# An antibody Fv against an Actinosynnema anti-sigma factor antagonist

The binder covers a helix near the C-terminus of an anti-sigma factor antagonist from Actinosynnema, along with the loops around it. This surface mixes exposed nonpolar side chains with acidic and basic ones. Every structure and outcome here is a computed prediction, with no laboratory measurement behind it.

Target sequence: MTTGAEDRTPPVDVETDSVDGVVVVKVDGEVDMAGHDLIAGAFGAAIARKSSGVVLDLRGVTFFGSMGVDTVIGAIKASERSGVALALATEQRVVLRALRMTDLEAKVAVFPTLFEAMASVAARR

Starting binder: VH: EVQLVESGAEVKKPGASVKVSCKASGYTKKYQFITWVRQAPGQGLEWMGWILSNIGRANYAQRLQGRVTMTTDTSTSTAYMELRSLRSDDTAVYYCARLQPVSKSSPYGYIDPWGQGTLVTVSS VL: DIQMTQSPSSLSASVGDRVTITCRASQSIGNNLNWYQQKPGKAPKLLISAASTLQSGVPSRFSGSGSGTDFTLTISSLQPDDFATYYCQQSSLSTSTFGQGTKLEIK

Co-folded model of the target and the binder:
């Protein structure tokens, strides 16, 4: 229960975890400017740790507009510059439609399940 | 329902290469993981690695690194496994199979379905 | 890499017996364990995923249990069709390891 706060602004929630050298950035809610910055920061941390790859887990995203698209574009560019692999996990129609409309489907692999996305970026041994 | 059909048995000499094909039929997704597993006569199952179709990213068992190459041809829904510098202890049945997620949220997978297997015999 | 050790390597049992096959991982793998059945001359068949989830079409006499490092496949009442070799498997993101197998012979 919050006192004195706006009742309608559920924050974007960004959680980061690492499994077998893959950084999973789980996003719930709306990707706004704060979410964009958190995701960019998580990618930077993944690069610094020399992670094999990053998965953006967007399965909990409820809204995906221009800021969401910009966030994915930024992640793609960071992936290209660093060589750290990137995949998305989502079945959310709002995300898939936005990626299609902006032609980002050709630039990043998108999987319906977390396992497939994680496996696609996992380190070779 | 996906079915996997492998190429026929082969007899090879030491030092040669073999390339086994694995054709998927039925509904297939844009990205599929094809796993290769081999079994020497009277022995257990040995994981060789997997390849992700369309993207072409592969992971190989460390023991086989440098001798194995996995590829796919998306236009024919066919995966390939090539093993080079063959030795007599490479004699085995070579299976292709799909790697699938346990569930949409699981970080784990399982292997199903399997191809019928391809016997490769390496003898002088 | 994670080593998977099955026990026993082979066993003989009678129709109707309860059969237990164990698999131990060299480190904790949570519930990341699958069981396969292989009959002579055939490809393996998935029986159980995620330690305990029975695959569609697999008889209910098969069950799996365990987590962490110790796992068990149980056949509650052995049938003649159960003559086979059984393999456990863990599958991490980038690698997979099978146990060495347990050959089950029907007396």
């Amino acid at each position: 229960m919050t006192t004195g706060a706006e009742d309608r602004t559920p924050p974007v929630d960004v959680e980061t975890d690492s499994v077998d050298g893959v950084v999973v950035v789980k996003v719930d809610g709306e990707v706004d400017m704060a979410g964009h910055d958190l995701i960019a920061g998580a990618f930077g941390a993944a690069i610094a740790r020399k992670s094999s790859g990053v998965v953006l887990d967007l399965r909990g995203v409820t809204f995906f507009g221009s800021m969401g698209v910009d966030t994915v574009i930024g992640a793609i560019k960071a992936s290209e510059r660093s060589g750290v692999a990137l995949a998305l996990a989502t079945e959310q129609r709002v995300v898939l439609r936005a990626l299609r409309m902006t032609d980002l489907e050709a630039k990043v692999a998108v999987f319906p399940t977390l396992f497939e996305a994680m496996a696609s970026v996992a380190a070779r041994r | 329902e996906v079915q996997l059909v492998e190429s026929g048995a082969e007899v090879k000499k030491p030092g040669a290469s073999v390339k086994v094909s694995c054709k998927a039929s039925g509904y297939t997704k844009k990205y599929q993981f094809i796993t290769w597993v081999r079994q020497a006569p009277g022995q257990g199952l040995e994981w060789m690695g997997w390849i992700l179709s369309n993207i072409g990213r592969a992971n190989y068992a460390q023991r086989l690194q440098g001798r194995v190459t996995m590829t796919t041809d998306t236009s024919t829904s066919t995966a390939y496994m090539e093993l080079r510098s063959l030795r007599s202890d490479d004699t085995a049945v070579y299976y292709c199979a799909r790697l699938q997620p346990v569930s949409k949220s699981s970080p784990y997978g399982y292997i199903d379905p399997w191809g019928q297997g391809t016997l490769v015999t390496v003898s002088s | 890499d994670i080593q998977m050790t099955q026990s026993p390597s082979s066993l003989s049992a009678s129709v109707g017996d309860r059969v237990t096959i164990t698999c131990r991982a060299s480190q904790s793998i949570g519930n990341n364990l699958n069981w396969y059945q292989q009959k002579p001359g055939k490809a393996p068949k998935l029986l159980i995923s995620a330690a305990s989830t029975l695959q569609s079409g697999v008889p209910s006499r098969f069950s799996g249990s365990g987590s962490g490092t110790d796992f068990t496949l149980t056949i509650s009442s052995l049938q003649p069709d159960d003559f086979a070799t059984y393999y456990c498997q863990q599958s991490s993101l980038s690698t997979s390891t099978f146990g060495q197998g347990t050959k089950l012979e029907i007396k």

Numbering runs sequentially along each chain. Binder residues are marked heavy or light, and unmarked residues belong to the target. Each step mutates the running best, initially the starting binder, and is compared with it.

## The light-chain edge

Step 1. Light S94 only grazes A122 and R125. Would light S94E likely compromise the binder's hold on the target?

Result: Yes, the predicted hold is far weaker, and the mutation is dropped. No reliable bound arrangement emerges, so its contacts are unknown. One possible cause is repulsion between the glutamate and the acidic D20 nearby.

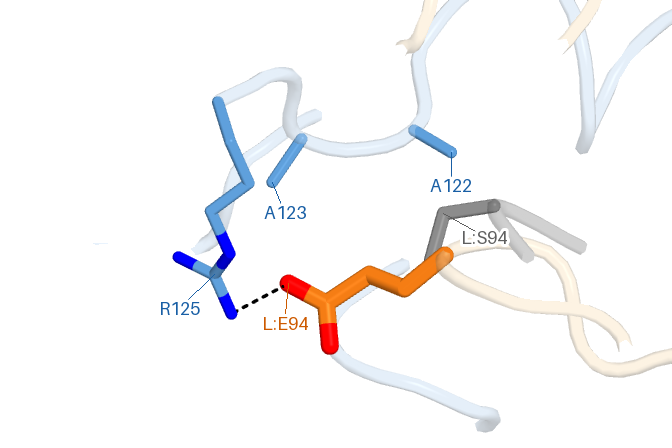
Light S94E near A122, A123 and R125, with the old side chain gray, the new one orange and target residues blue. Dashes in these pictures mark polar contacts in a single prediction; the text goes by what most predictions agree on, which may be fewer bonds.

## The face of the helix

Step 2. Heavy P101 rests against T113, F115 and E116, while heavy G109 brushes F115. Do heavy P101T and G109F make the binder stickier?

Result: No, it is predicted to be much less sticky, and both are dropped. Its placement becomes uncertain. Losing proline's rigidity could unsettle CDR-H3, or the added ring could crowd F115.

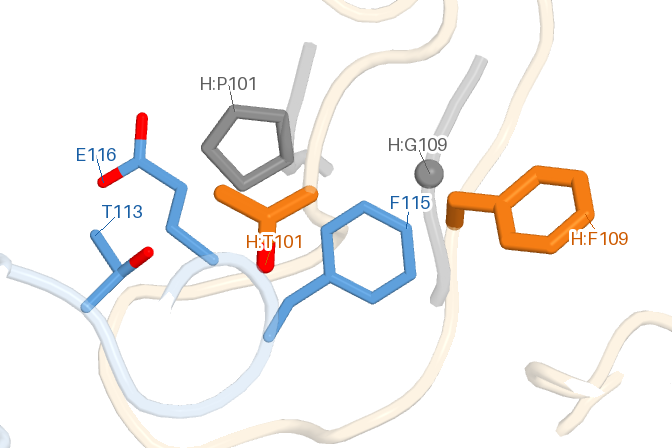
Heavy P101T and G109F beside T113, F115 and E116.

Step 3. Heavy W50 lies against A119, and heavy G109 is at the margin of F115. Do heavy W50L and G109D hurt binding?

Result: Yes, predicted binding suffers badly, and neither is kept. Again there is no dependable complex to inspect. Leucine offers less surface than tryptophan, and aspartate puts a charge beside a nonpolar ring, so either could be responsible.

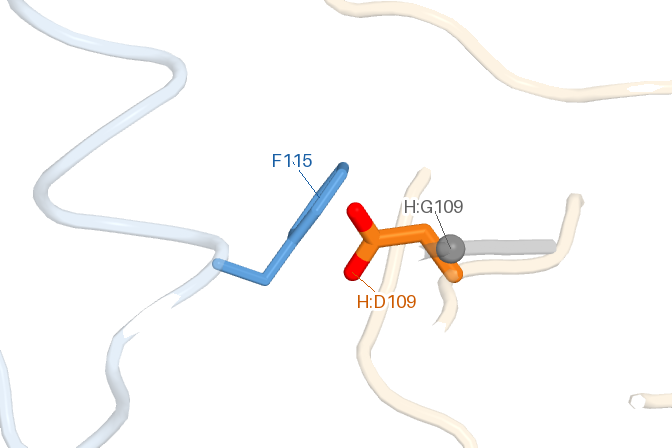
Heavy G109D near F115, with the variant laid onto the earlier design's pose.

## The tip of CDR-H3

Step 4. Heavy K104 forms a salt bridge with E91 and lies against E91 and T113, while its backbone hydrogen-bonds to R59 and to the backbone of L114. How would heavy K104M change the interaction?

Result: It likely wouldn't change it, and lysine stays. Methionine loses the salt bridge but keeps the packing and backbone bonds, and heavy P107 gains contact with M118. The charge appears dispensable.

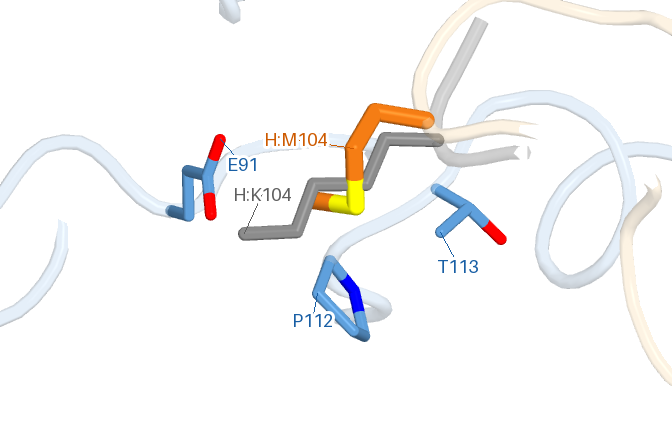
Heavy K104M beside E91, P112 and T113.

Step 5. Heavy S105 hydrogen-bonds to R59. Would heavy S105N compromise the hold?

Result: Unlikely; the hold probably stays the same, so serine remains. Asparagine also bonds to R59, apparently an even trade between small polar residues. Elsewhere, heavy R57 gains a hydrogen bond to the backbone of V121.

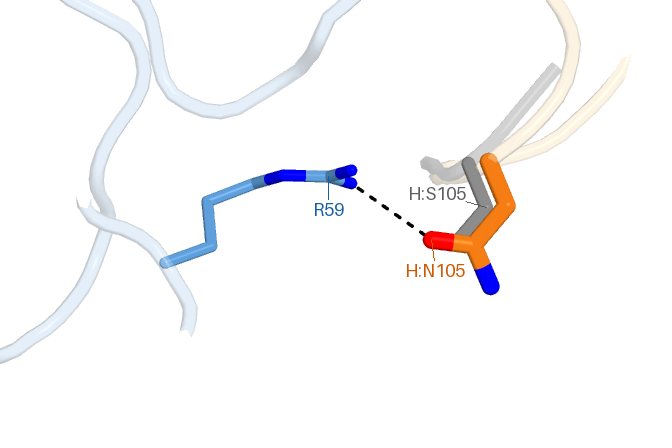
Heavy S105N next to R59.

## Around the end of the helix

Step 6. Light S94 still makes only faint contact with A122 and R125. Does light S94R make the binder stickier?

Result: Yes, it is predicted to be stickier and becomes the running best. Arginine lies against A122 and hydrogen-bonds to S52 and to the backbones of D20 and A122. Its reach and hydrogen-bond donors probably suit this spot, where glutamate offers only acceptors and a negative charge.

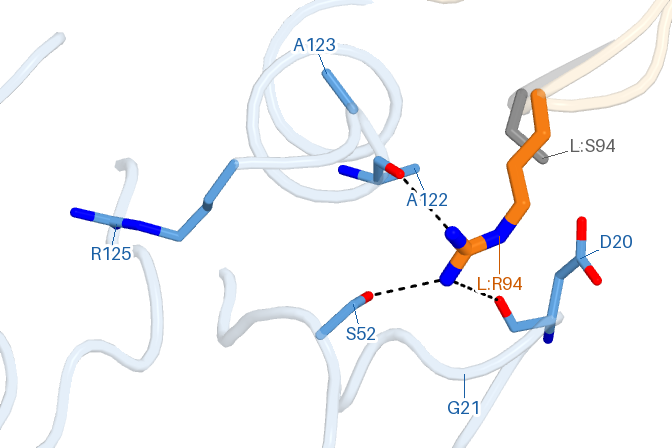
Light S94R among D20, S52, A122 and R125.

Step 7. Heavy F33 covers E116, A119 and S120. Heavy A58 skims A123 and R124, and heavy G109 skims F115. Do heavy F33L, A58T and G109A hurt binding?

Result: No, together they help predicted binding, and all enter the running best. Heavy L33 meets F115, E116 and A119, heavy A109 settles against F115, and heavy T58 remains peripheral. Heavy W50 gains contact with A122 and heavy I55 with F111, while some contacts with A109 and A123 disappear. A closer nonpolar fit around F115 is plausible, though no single mutation can be credited.

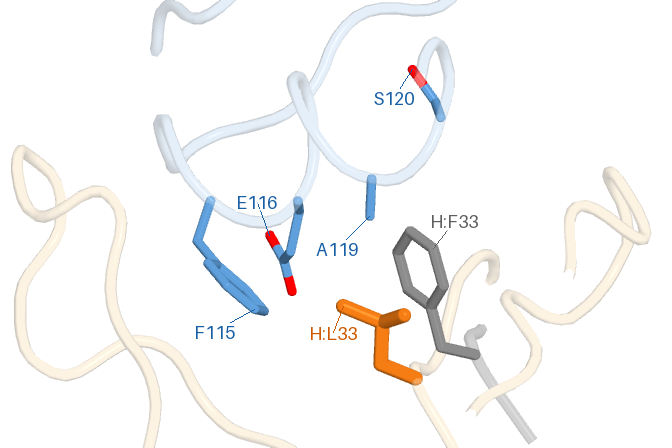
Heavy F33L facing F115, E116, A119 and S120.

## CDR-H3 and the start of the helix

Step 8. Heavy P101 sits against T113 and F115, and heavy S105 now only brushes R59 and L114. How would heavy P101F and S105I change the interaction?

Result: They would be expected to weaken it greatly, and both are dropped. The binder cannot be placed with confidence. Added bulk at either position, or the loss of proline's backbone constraint, may disturb the loop.

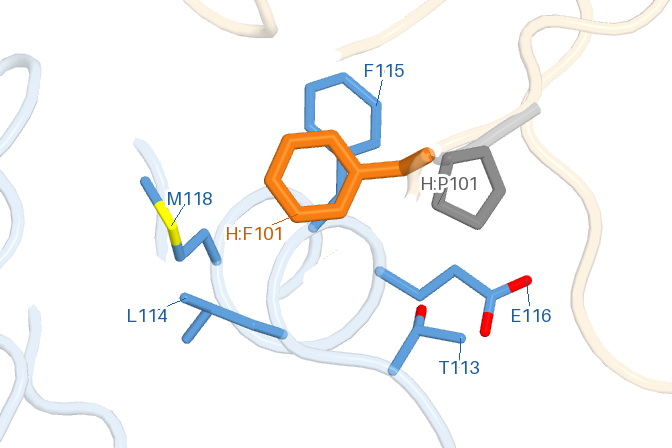
Heavy P101F near T113, F115 and E116, with the variant laid onto the earlier design's pose.

Step 9. Heavy K104 retains its E91 salt bridge, its packing against E91 and T113, and its backbone bond with L114. Would heavy K104P compromise the hold?

Result: Unlikely; the modelled hold is about the same, and lysine stays. Proline leaves E91 and T113 and leans on R59. The L114 bond survives, as it does with methionine, suggesting that the backbone matters more here than the side chain.

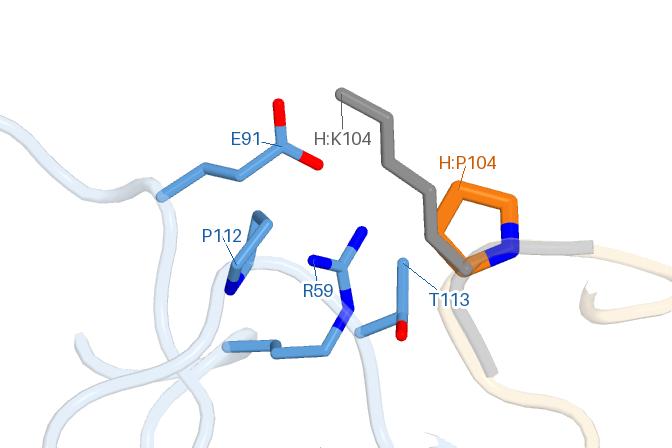
Heavy K104P with R59, E91 and T113.

## The helix and its flanks

Step 10. Heavy L33 contacts F115, E116 and A119, heavy N59 grazes R125, and light L93 lies against F115, M118 and A119. Do heavy L33W, heavy N59P and light L93F make the binder stickier?

Result: No, it is predicted to be far less sticky, and none is kept. Light F93 adds contact with V19, D20, V22 and A122, and light R94 forms a salt bridge with D20. However, heavy W33 loses E116, heavy P59 has no stable contact, and heavy W50 and R57 lose their packing and hydrogen bond, respectively, with A122. The larger rings may shift the helix, or proline may distort the heavy chain.

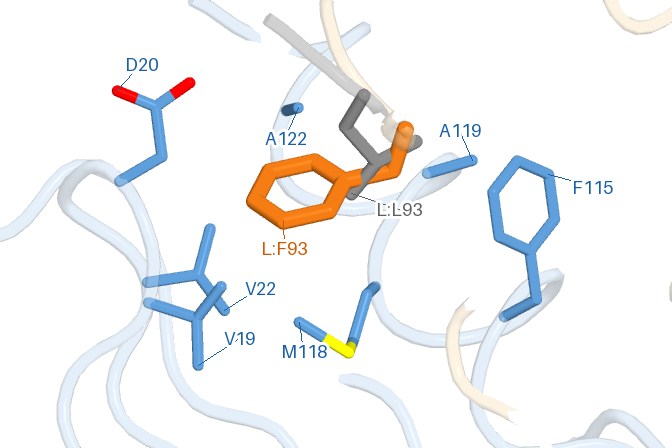
Light L93F among V19, D20, V22, F115, M118 and A122.

Step 11. Heavy Y108 makes only glancing contact with F115. Does heavy Y108R hurt binding?

Result: No, predicted binding is essentially unchanged, and tyrosine stays. Arginine merely brushes V19, D20 and F115, which may explain its indifference, although heavy K104, heavy P107 and light L93 each gain some packing.

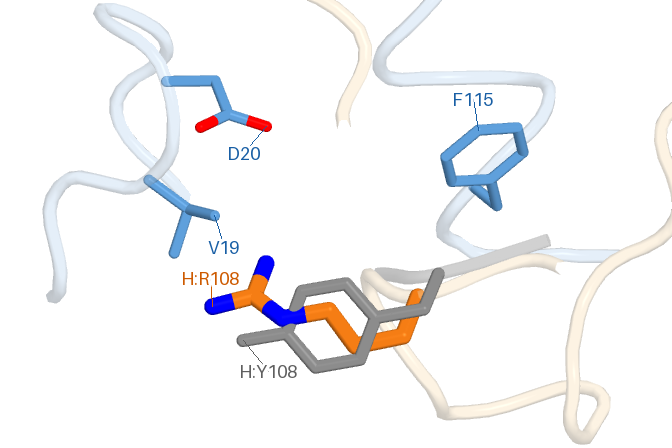
Heavy Y108R near V19, D20 and F115.

## CDR-H2 and its neighboring loops

Step 12. Heavy L52 rests on F111 and S120, while heavy S105 skims R59 and L114. How would heavy L52I and S105Y change the interaction?

Result: They would weaken it sharply in the prediction, and both are dropped. Heavy I52 keeps the same partners, heavy Y105 lies against R59, and a few neighboring contacts are added. These contacts do not explain the loss. Isoleucine's branching or tyrosine's bulk might strain a loop.

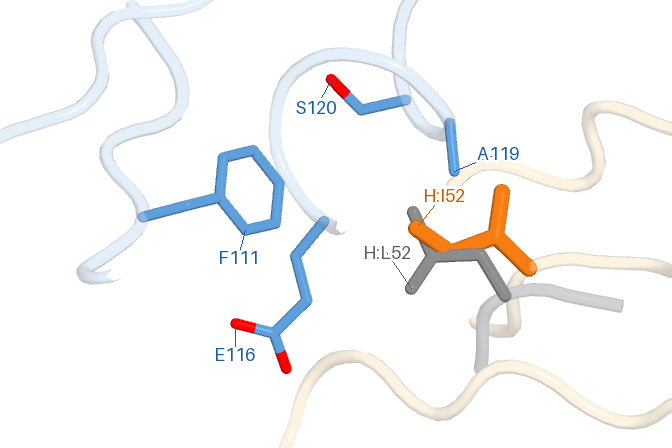
Heavy L52I facing F111, E116, A119 and S120.

Step 13. Heavy N59 grazes R125, heavy P101 sits against T113 and F115, and light S92 brushes D20 and F115. Would heavy N59W, heavy P101I and light S92T compromise the hold?

Result: Yes, likely severely, and none is kept. No trustworthy bound position emerges. The same happens in steps 2 and 8, which also replace heavy P101, so the proline is a suspect, although it never changes alone.

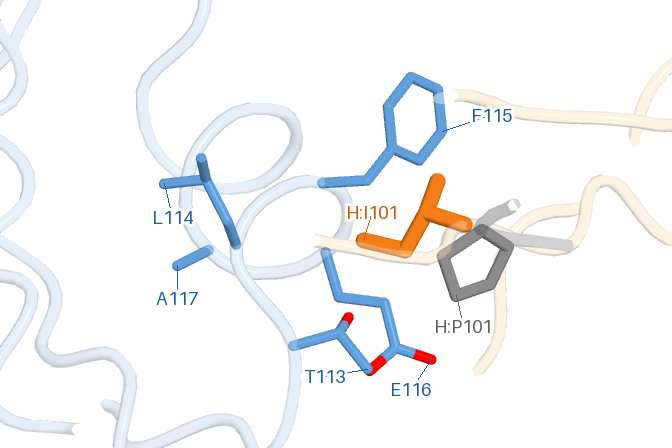
Heavy P101I near T113, F115 and E116, with the variant laid onto the earlier design's pose.

Step 14. Heavy T58 sits at the fringe of R124 and R125. Does the reversion heavy T58A make the binder stickier?

Result: No, it is predicted to be about equally sticky, and threonine stays. Alanine only skims A123, R124 and R125. The gain in step 7 therefore probably owes more to heavy F33L, G109A or both.

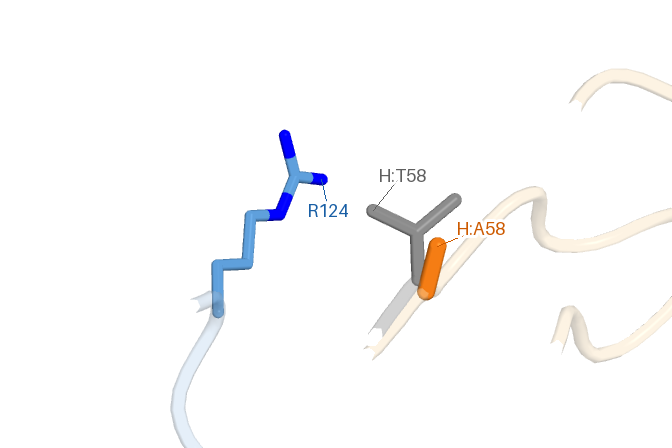
Heavy T58A beside R124.

Step 15. Heavy L33 contacts F115, E116 and A119, heavy G56 grazes R124, and heavy Y108 grazes F115. Do heavy L33T, G56I and Y108R hurt binding?

Result: No, computed binding is essentially unchanged, and the running best stands. Heavy T33 only brushes F115 and A119, heavy I56 finds no lasting partner, and heavy R108 is again peripheral. New packing by heavy R57, K104 and P107 may offset the loss, or leucine's contacts may not be essential.

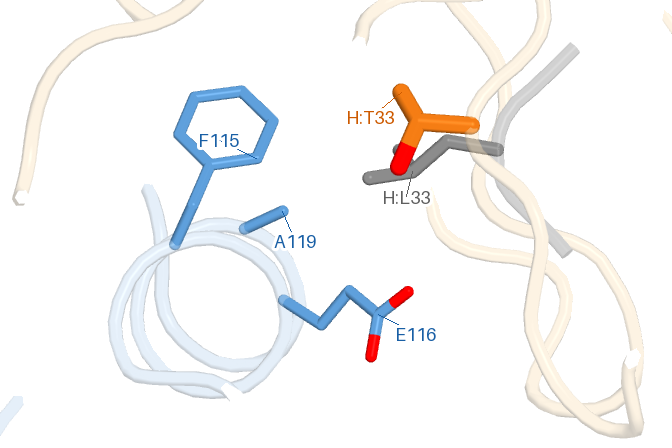
Heavy L33T facing F115, E116 and A119.

Step 16. Heavy L52 rests on F111 and S120, and heavy S105 lightly touches R59 and L114. How would heavy L52F and S105G change the interaction?

Result: They are predicted to strengthen it, and both enter the running best. Heavy F52 spans F111, E116, A119 and S120, while heavy L33 loses E116. Heavy G105 makes little contact, but heavy S106 gains a backbone-to-backbone hydrogen bond with F115, and heavy P107 meets L114. The ring may cover the helix better, and glycine may let CDR-H3 settle closer; their shares cannot be separated.

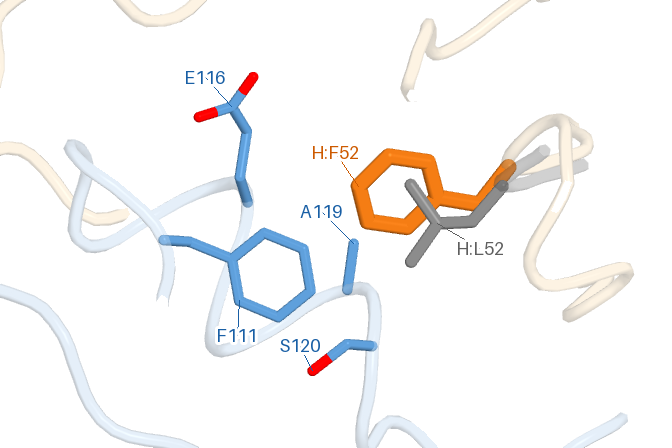
Heavy L52F against F111, E116, A119 and S120.

## The whole interface

The best design overall comes from step 16 and carries heavy F33L, L52F, A58T, S105G and G109A with light S94R. It is predicted to bind far better than the starting binder, with a confidently modelled interface.

Final binder: VH: EVQLVESGAEVKKPGASVKVSCKASGYTKKYQLITWVRQAPGQGLEWMGWIFSNIGRTNYAQRLQGRVTMTTDTSTSTAYMELRSLRSDDTAVYYCARLQPVSKGSPYAYIDPWGQGTLVTVSS VL: DIQMTQSPSSLSASVGDRVTITCRASQSIGNNLNWYQQKPGKAPKLLISAASTLQSGVPSRFSGSGSGTDFTLTISSLQPDDFATYYCQQSSLRTSTFGQGTKLEIK

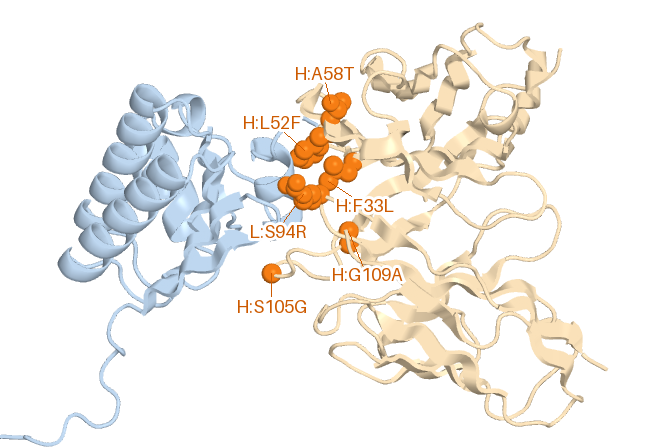
The final complex, with the target pale blue, the binder pale orange and side chains that differ from the start as orange spheres.

What does this target want from a binder?

The predictions favor close nonpolar packing along the helix. F115 is surrounded by heavy L33, L99, P101 and A109 and light L93. Aromatic heavy W50 and F52 cover A119, and heavy F52 joins heavy Y31 and I55 against F111.

They also favor hydrogen bonds to the target's backbone at both ends of the helix: from the main chain of heavy K104 and S106 to L114 and F115, and from heavy R57 to S120 and A122. Light position 94 favors arginine, which lies against D20 in the final model, despite the like charge of R125 nearby. Heavy positions 58, 104 and 108 tolerate the alternatives tried, and the E91 salt bridge appears optional.

The clearest thing to avoid is glutamate at light 94. On weaker evidence from combined mutations, the predictions favor keeping heavy P101 and W50, keeping heavy 105 small, avoiding a large or acidic residue at heavy 109, and not enlarging heavy 33 and light 93 together.